# Side-chain replacements in a minibinder against nuclear transport factor 2

The target is nuclear transport factor 2: MADINAVAKAFTEFYYRTFDNDREQLYSLYRDFSMLTFEGQQFSGANNIKTKLVVSMHHEVSTTDAQPAGPAGDIIVLVTGALRIDEEPNPQMFSQTFHLIPENDSYYVLNDIFRLNYGV

The starting minibinder is: SPEIERKMGIAAENIREATALRAKLSRRLAAVLPKVAAAGEEYRRSGSPEVKARLEALQTEATDHEMRILRATNRIDYYERAYAELKAMQ

Computed backbone of the complex, before any changes:
């Protein structure tokens, strides 16, 4: 059984480094049946998701948690951290959840939920 | 209550900041959309790889503005409600 914490750490490091530096390569992590929910709006399919992953931003991960998501080797990952968007002076806190599906000794993203954290 | 007033100040600052950001991004979006349309028509006529590259860059810029406007709108909506609820508690 794979070490789910090592997988989640490696995935998270790869995902945000790629997002911040070469995000065109992220679409290969999604499938036609994958879904991204971004700030409450849903986008389905790798091509549609790719078109939405274009905002210039930089992620600073604070925490990563992982659990098995069923008996088939799926992993659910929760990330919290800060993101800085170009031209915006203040960082925004975020949470992101990935549902990772094992495939050919790697993983793809079935579900992806991104939300900025608000509060007073 | 000093605590309620402090939280209302946080909400008000977020509303002001996000509203200004949304307005700036909305102007940028309005400026880029006609360029997207024009480049799209030019690409349909010519099939030029150079025009296609320019069209894709313009589409990327438009999408960037749209996604940031979405974030700013959600931020405004949340803090406007928070402000009203806090004010009602005074």
């Amino acid at each position: 059984m794979a070490d789910i914490n090592a997988v989640a750490k490696a995935f998270t490091e790869f995902y945000y480094r790629t997002f911040d530096n070469d995000r065109e390569q992220l679409y290969s992590l999604y499938r036609d049946f994958s879904m991204l929910t971004f700030e409450g709006q849903q986008f389905s399919g790798a091509n549609n998701i790719k078109t939405k992953l274009v905002v210039s931003m930089h992620h600073e991960v604070s925490t990563t948690d992982a659990q098995p998501a069923g008996p088939a080797g799926d992993i659910i990952v929760l990330v919290t951290g800060a993101l800085r968007i170009d031209e915006e002076p203040n960082p925004q806190m975020f949470s992101q959840t990935f549902h990772l599906i094992p495939e050919n000794d790697s993983y793809y993203v079935l579900n992806d939920i991104f939300r900025l954290n608000y509060g007073v | 209550s000093p605590e309620i007033e402090r939280k209302m100040g946080i909400a008000a600052e977020n509303i002001r900041e996000a509203t200004a950001l949304r307005a700036k991004l909305s102007r940028r979006l309005a400026a880029v959309l006609p360029k997207v349309a024009a480049a799209g028509e030019e690409y349909r006529r010519s099939g030029s790889p150079e025009v296609k590259a320019r069209l894709e860059a313009l589409q990327t810029e438009a999408t960037d503005h749209e996604m940031r406007i979405l974030r700013a709108t959600n931020r405004i909506d949340y803090y406007e409600r928070a402000y009203a609820e806090l004010k009602a508690m005074q």

All structures and binding effects described here are computed predictions, not experimental measurements.

## The central helix and its flanks

The first variant makes the replacements M67->D/N74->H in the starting design. Binder M67 rests against target F38, F43 and K52, while binder N74 hydrogen bonds to the backbone and side chain of target E39. Predicted affinity is much lower, and the starting design remains the current lead. The model cannot place this variant reliably. A charge beside aromatic rings is plausibly costly, but either replacement could be responsible.

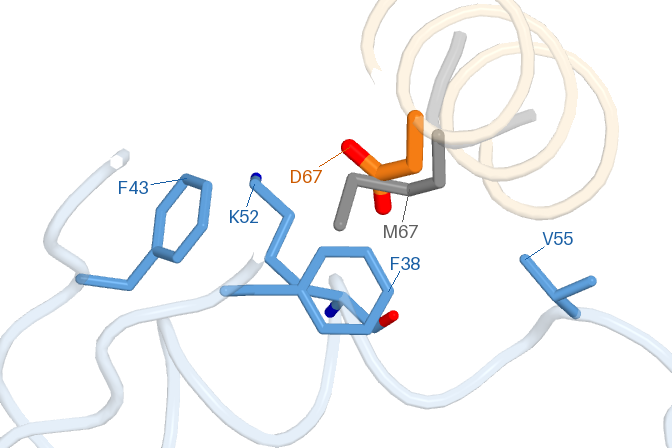
Binder M67->D overlaid on the earlier pose, with the old side chain gray, the new one orange and target F38, F43, K52 and V55 blue. Only one of the repeated predictions is pictured each time, with dashes for its possible hydrogen bonds; the text goes by what most predictions agree on, which may be fewer bonds.

D64->E lengthens a binder residue that only grazes target V54, V55 and S56. Predicted affinity is essentially unchanged, and the replacement is not kept. The glutamate reaches target V55, but binder R71 loses its own contact with that valine, so the two effects may cancel.

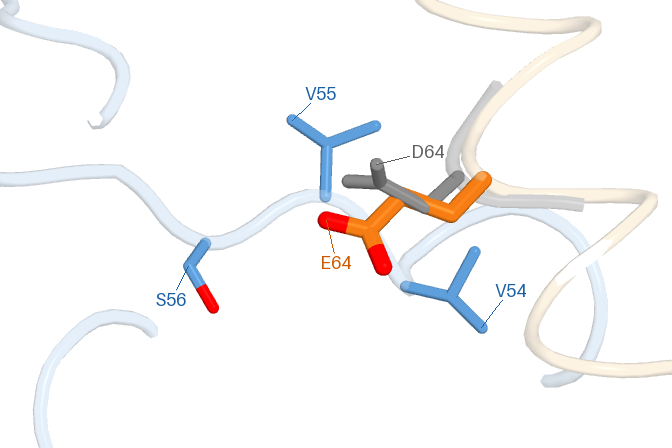
Binder D64->E beside target V54, V55 and S56.

N74->H alone changes the binder asparagine that hydrogen bonds to target E39. The variant underperforms in silico and has no dependable pose. A histidine ring probably cannot reproduce the geometry of the small amide. The loss is milder than with M67->D/N74->H, suggesting that the aspartate carries a cost of its own.

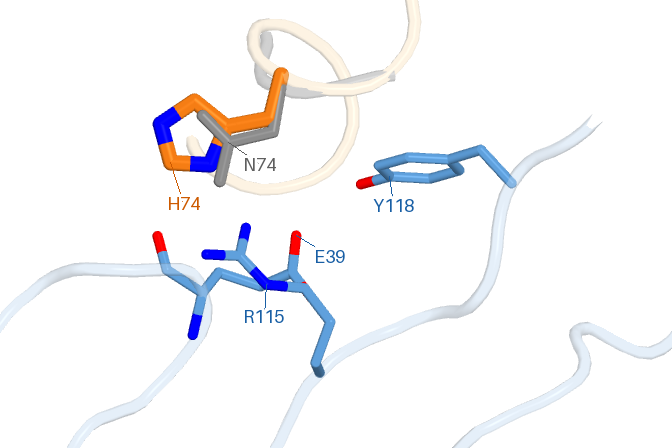
Binder N74->H near target E39, R115 and Y118.

K7->F/D64->F puts aromatic rings on both binder helices, where K7 touches target V120 and D64 skims target V54 through S56. By the model, this variant is far less likely to bind. Its placement is too uncertain to show which ring is poorly accommodated.

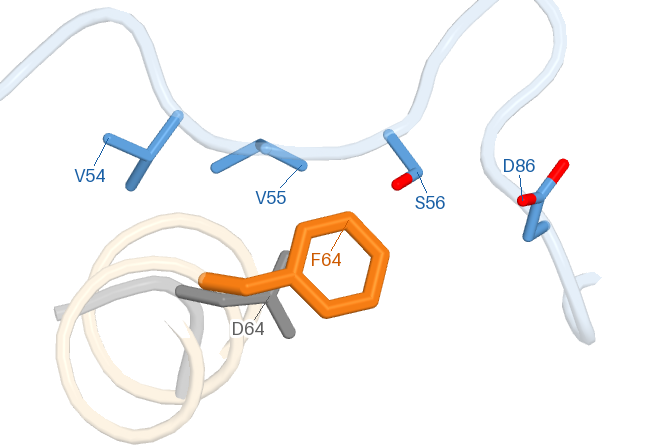
Binder D64->F overlaid on the earlier pose, with target V54, V55, S56 and D86.

Y78->F removes the hydroxyl from a binder ring lying against target Y118 and G119. The variant performs about as well as the current lead in silico and is set aside. Phenylalanine keeps the same contacts, so the hydroxyl appears dispensable. Elsewhere, binder R71 leaves target V55 and gains a salt bridge to target E88.

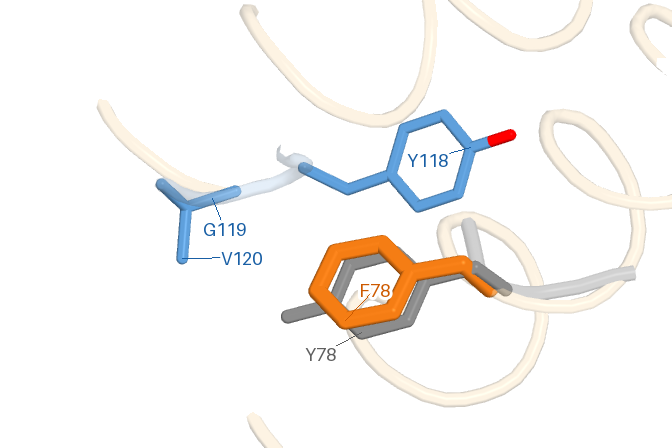
Binder Y78->F with target Y118, G119 and V120.

M67->N/L70->V shortens two binder side chains: M67, which meets target F38, F43 and K52, and L70, which lies along target E39 and Q41. The pair is predicted to weaken binding. The asparagine hydrogen bonds to target K52 and touches target V55 but leaves the phenylalanines, and the valine hardly reaches target Q41. Binder T63, R68 and R71 also lose contacts. The new hydrogen bond seems a poor exchange for so much packing.

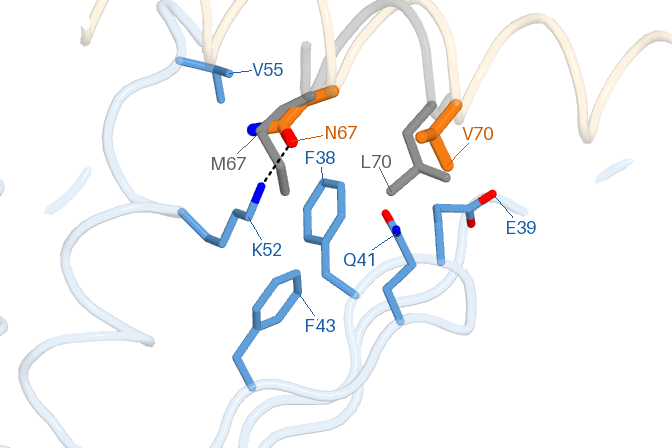
Binder M67->N/L70->V among target F38, E39, Q41, F43, K52 and V55.

N74->Q keeps the binder amide that bonds to target E39 but extends it by one methylene. Predicted affinity is far lower, and no reliable pose emerges. Since the functional group is the same, reach is the likely problem, as hydrogen bonds tolerate only a narrow range of distances and angles.

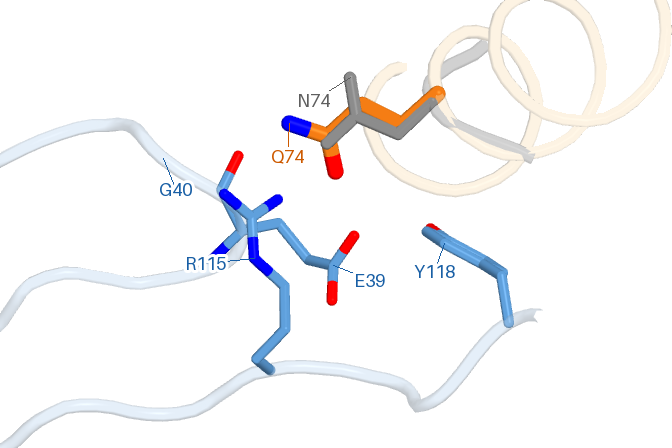
Binder N74->Q overlaid on the earlier pose, with target E39, G40, R115 and Y118.

D64->E/Y78->F combines two earlier replacements, at the binder aspartate bordering target V54 through S56 and the tyrosine resting on target Y118 and G119. This variant outperforms the starting design in silico and becomes the current lead. Binder E64 meets target V55, and binder F78 retains the ring contacts. Binder R68 gives up its hydrogen bond to the backbone of target D86 and settles against target E88. Neither replacement helps alone, and the contacts do not clearly explain their joint benefit.

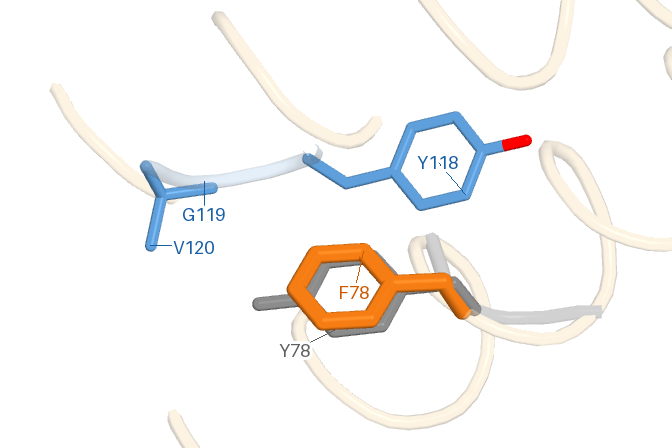
Binder Y78->F, part of the paired replacement, beside target Y118, G119 and V120.

## Around target T51 and the phenylalanines

T63->N/E64->S changes neighbouring binder residues that touch target V54 and V55, respectively. The pair is predicted to strengthen binding and joins F78 in the current lead. Binder N63 hydrogen bonds to the backbone of target T51, while the small serine only brushes the two valines. The new bond may anchor this end of the interface, although the serine could also contribute.

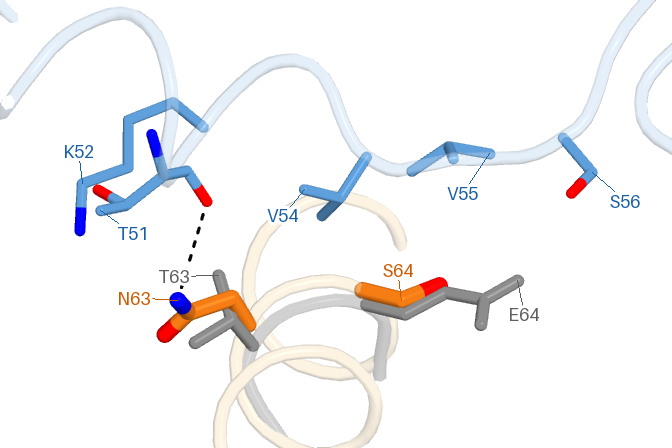
Binder T63->N/E64->S with target T51, K52, V54, V55 and S56.

K7->E/M67->Y reverses the binder's charge next to target V120 and replaces the methionine against target F38, F43 and K52. The model finds this variant much less likely to bind and gives it no settled position. A rigid tyrosine may fit poorly where methionine can bend, but its effect cannot be separated from the charge reversal.

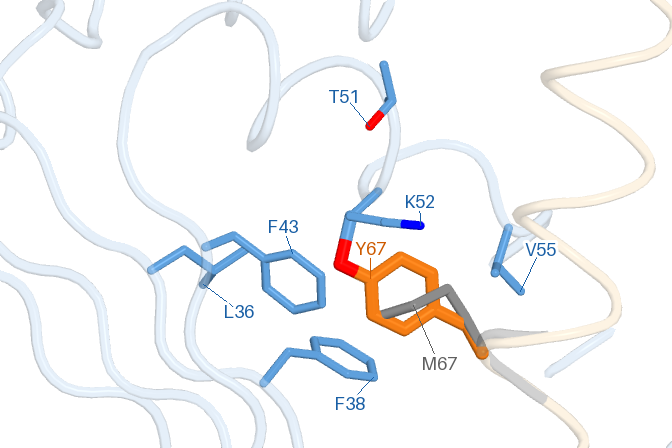
Binder M67->Y near target L36, F38, F43, T51, K52 and V55.

R28->Y/L70->Y replaces a binder arginine that forms a salt bridge with target E87 and a leucine that now touches target F38, E39 and Q41. The variant underperforms by a wide margin in silico. Binder Y28 finds no lasting partner. Binder Y70 hydrogen bonds to the backbone of target E39 but loses target F38, and binder R68 trades packing against target I85 for a salt bridge with target D86. Here too, polar gains may fail to repay lost hydrophobic contact.

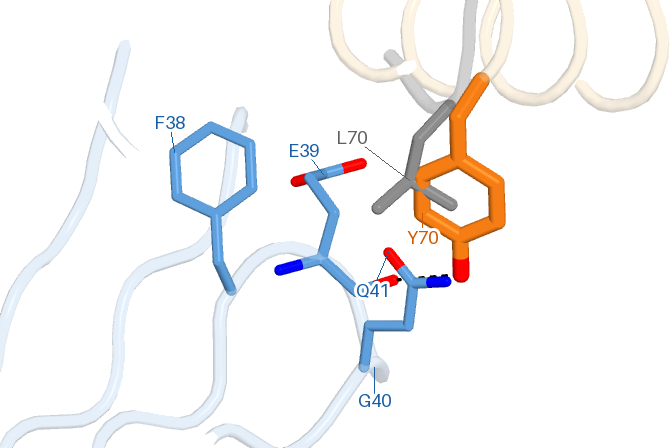
Binder L70->Y alongside target F38, E39, G40 and Q41.

## The target's C-terminal tail

In N74->Q/Y79->V, the binder asparagine bonded to target E39 changes along with a tyrosine that covers target Y118, G119 and V120 and hydrogen bonds to the glycine's backbone. Predicted affinity falls sharply, with no trustworthy pose. N74->Q is already damaging alone, so this variant says little about the valine.

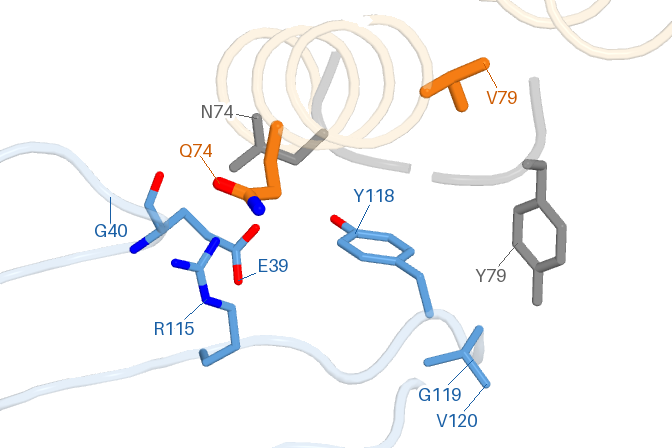
Binder N74->Q/Y79->V with target E39, G40, R115, Y118, G119 and V120.

R75->Y exchanges the binder arginine lying against target Y118 for an aromatic residue. It is predicted to weaken binding greatly, and the model finds no convincing arrangement for the complex. Arginine's flexibility or its positive charge may suit the target ring in a way that a second tyrosine cannot.

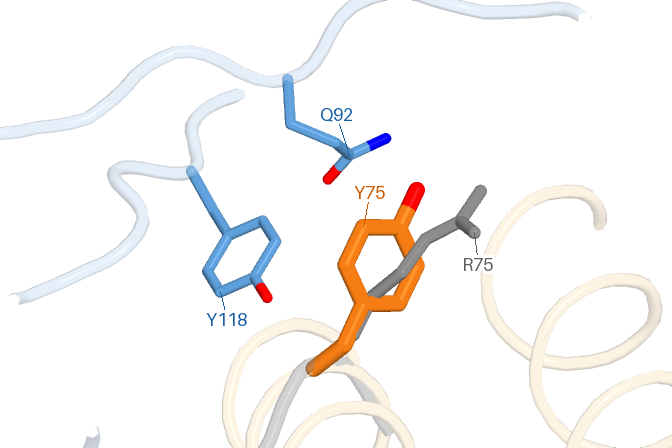
Binder R75->Y overlaid on the earlier pose, with target Q92 and Y118.

K7->V puts a short, branched residue where the binder lysine touches target V120. By the model, the variant is much less likely to bind. Valine still reaches that residue, but binder F78 and Y79 lose their packing against target G119, and binder E17 loses a hydrogen bond to target N90. Valine is a poor helix former, so it may disturb how the two helices present themselves to the tail.

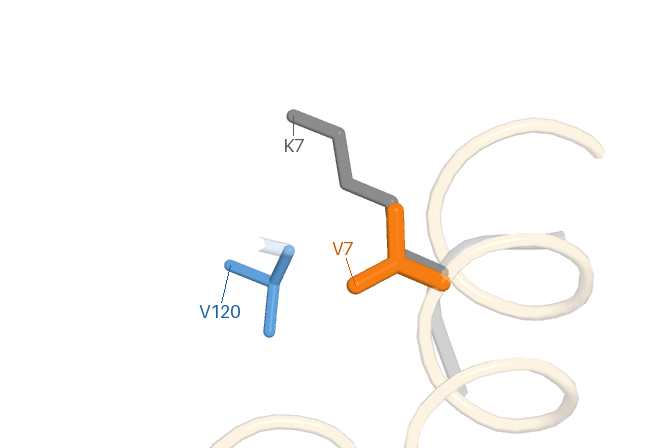
Binder K7->V next to target V120.

## The hydrophobic patch and neighbouring target E39

R71->M removes the charge from a binder position surrounded by target F38, I85 and L116. Predicted affinity is much higher, and this variant becomes the current lead. Methionine keeps those contacts and adds target V55, although binder E17 loses its bond to target N90 and binder L70 moves off target F38. The likely reason for the gain is that methionine fills this nonpolar site without the cost of stripping water from a charged group.

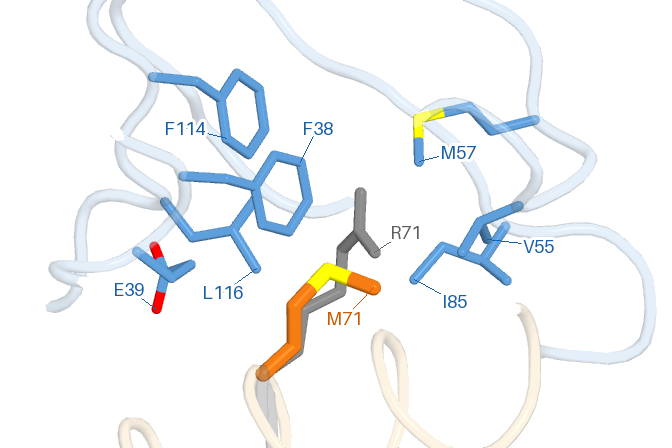
Binder R71->M among target F38, E39, V55, M57, I85, F114 and L116.

N74->M/R75->A makes two more binder positions nonpolar, removing the amide bonded to target E39 and the arginine against target Y118. The variant underperforms heavily in silico and cannot be placed with confidence. Methionine cannot replicate the amide's hydrogen bonds, and alanine offers little packing surface, so both may contribute.

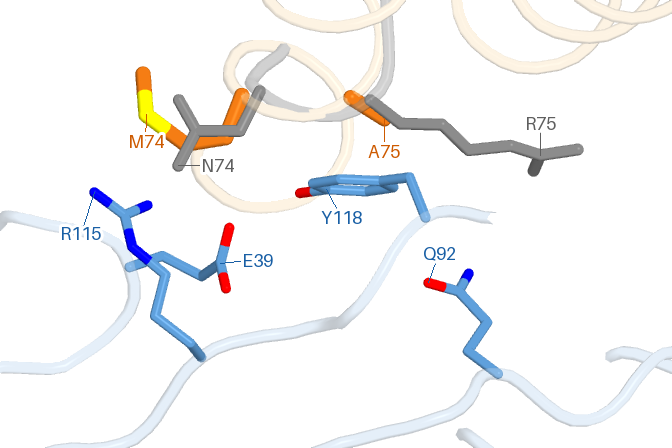
Binder N74->M/R75->A near target E39, Q92, R115 and Y118.

M67->F keeps the binder hydrophobic where it meets target F38, F43 and K52, but changes its shape. It is predicted to weaken binding substantially. The ring still touches the phenylalanines and exchanges target K52 for L53 and V55. Binder R68 gains target D86, but binder S64 and L70 lose target V54 and E39, respectively. The stiffer, bulkier side chain may shift its neighbours out of place.

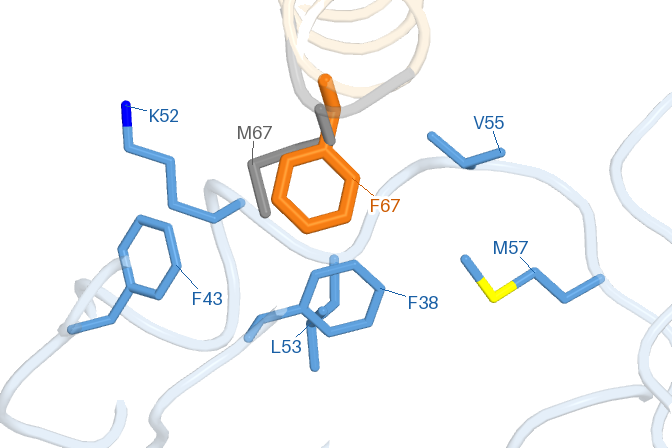
Binder M67->F with target F38, F43, K52, L53, V55 and M57.

## The rim of the interface

R28->A truncates the binder arginine that pairs with target E87. Predicted affinity stays about level, and the current lead keeps its arginine. Alanine makes no steady contact, while binder L70 regains target F38. The salt bridge seems to add little, so its loss alone is unlikely to explain the result for R28->Y/L70->Y.

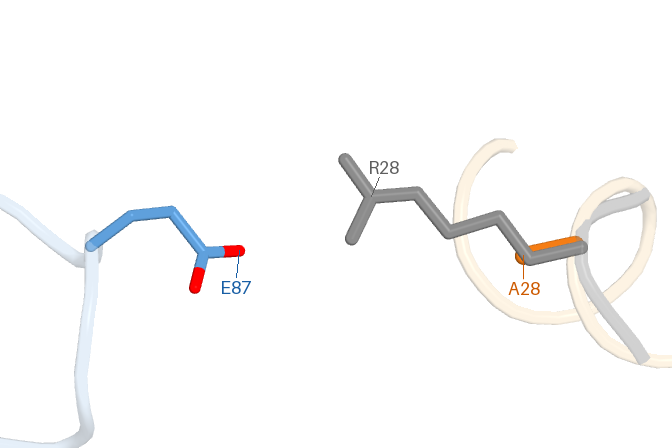
Binder R28->A opposite target E87.

N63->D/F78->D introduces acids where the binder hydrogen bonds to the backbone of target T51 and rests on target Y118 and G119. The model rates this variant less likely to bind. Binder D63 loses the bond, as expected if it requires a side-chain hydrogen donor. Binder D78 keeps only target Y118, and binder Y79 also loses packing against target G119. Either site could account for the decline.

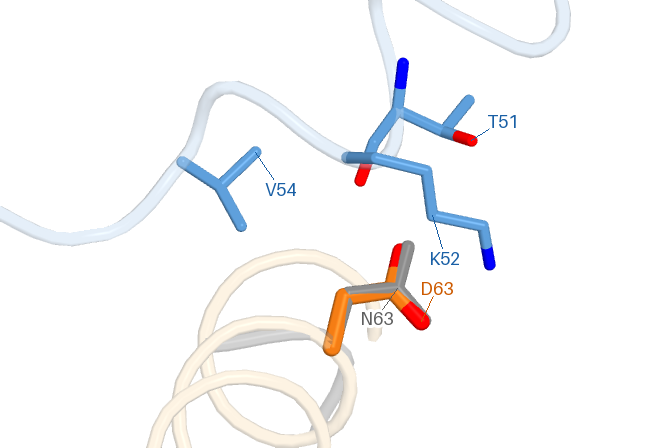
Binder N63->D beside target T51, K52 and V54.

## The interface as a whole

The best design carries T63->N/D64->S/R71->M/Y78->F, with a confidently modelled interface and much higher predicted affinity than the start. Its sequence is: SPEIERKMGIAAENIREATALRAKLSRRLAAVLPKVAAAGEEYRRSGSPEVKARLEALQTEANSHEMRILMATNRIDFYERAYAELKAMQ

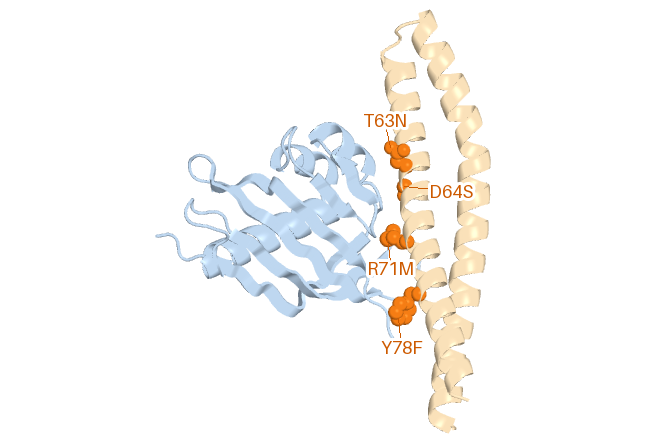
The final complex, with the target pale blue, the binder pale orange and the side chains that differ from the start as orange spheres.

The predictions favor flexible, nonpolar side chains at the center: binder M71 against target F38, V55, I85 and L116, and binder M67 against target F38, F43 and K52. Beside these, they favor short amides, above all binder N74 at target E39, and probably binder N63 at target T51, accompanied by serine at position 64. Along the target's tail, they favor keeping binder K7 and R75 and aromatic rings at positions 78 and 79, although position 79 is never varied alone. The hydroxyl at binder position 78 and the salt bridge from binder R28 appear optional.

By the same predictions, a binder should avoid arginine in the hydrophobic site at position 71, aromatic or short polar residues at 67, larger substitutes for asparagine at 74, valine at 7, tyrosine at 75, and paired acids at 63 and 78.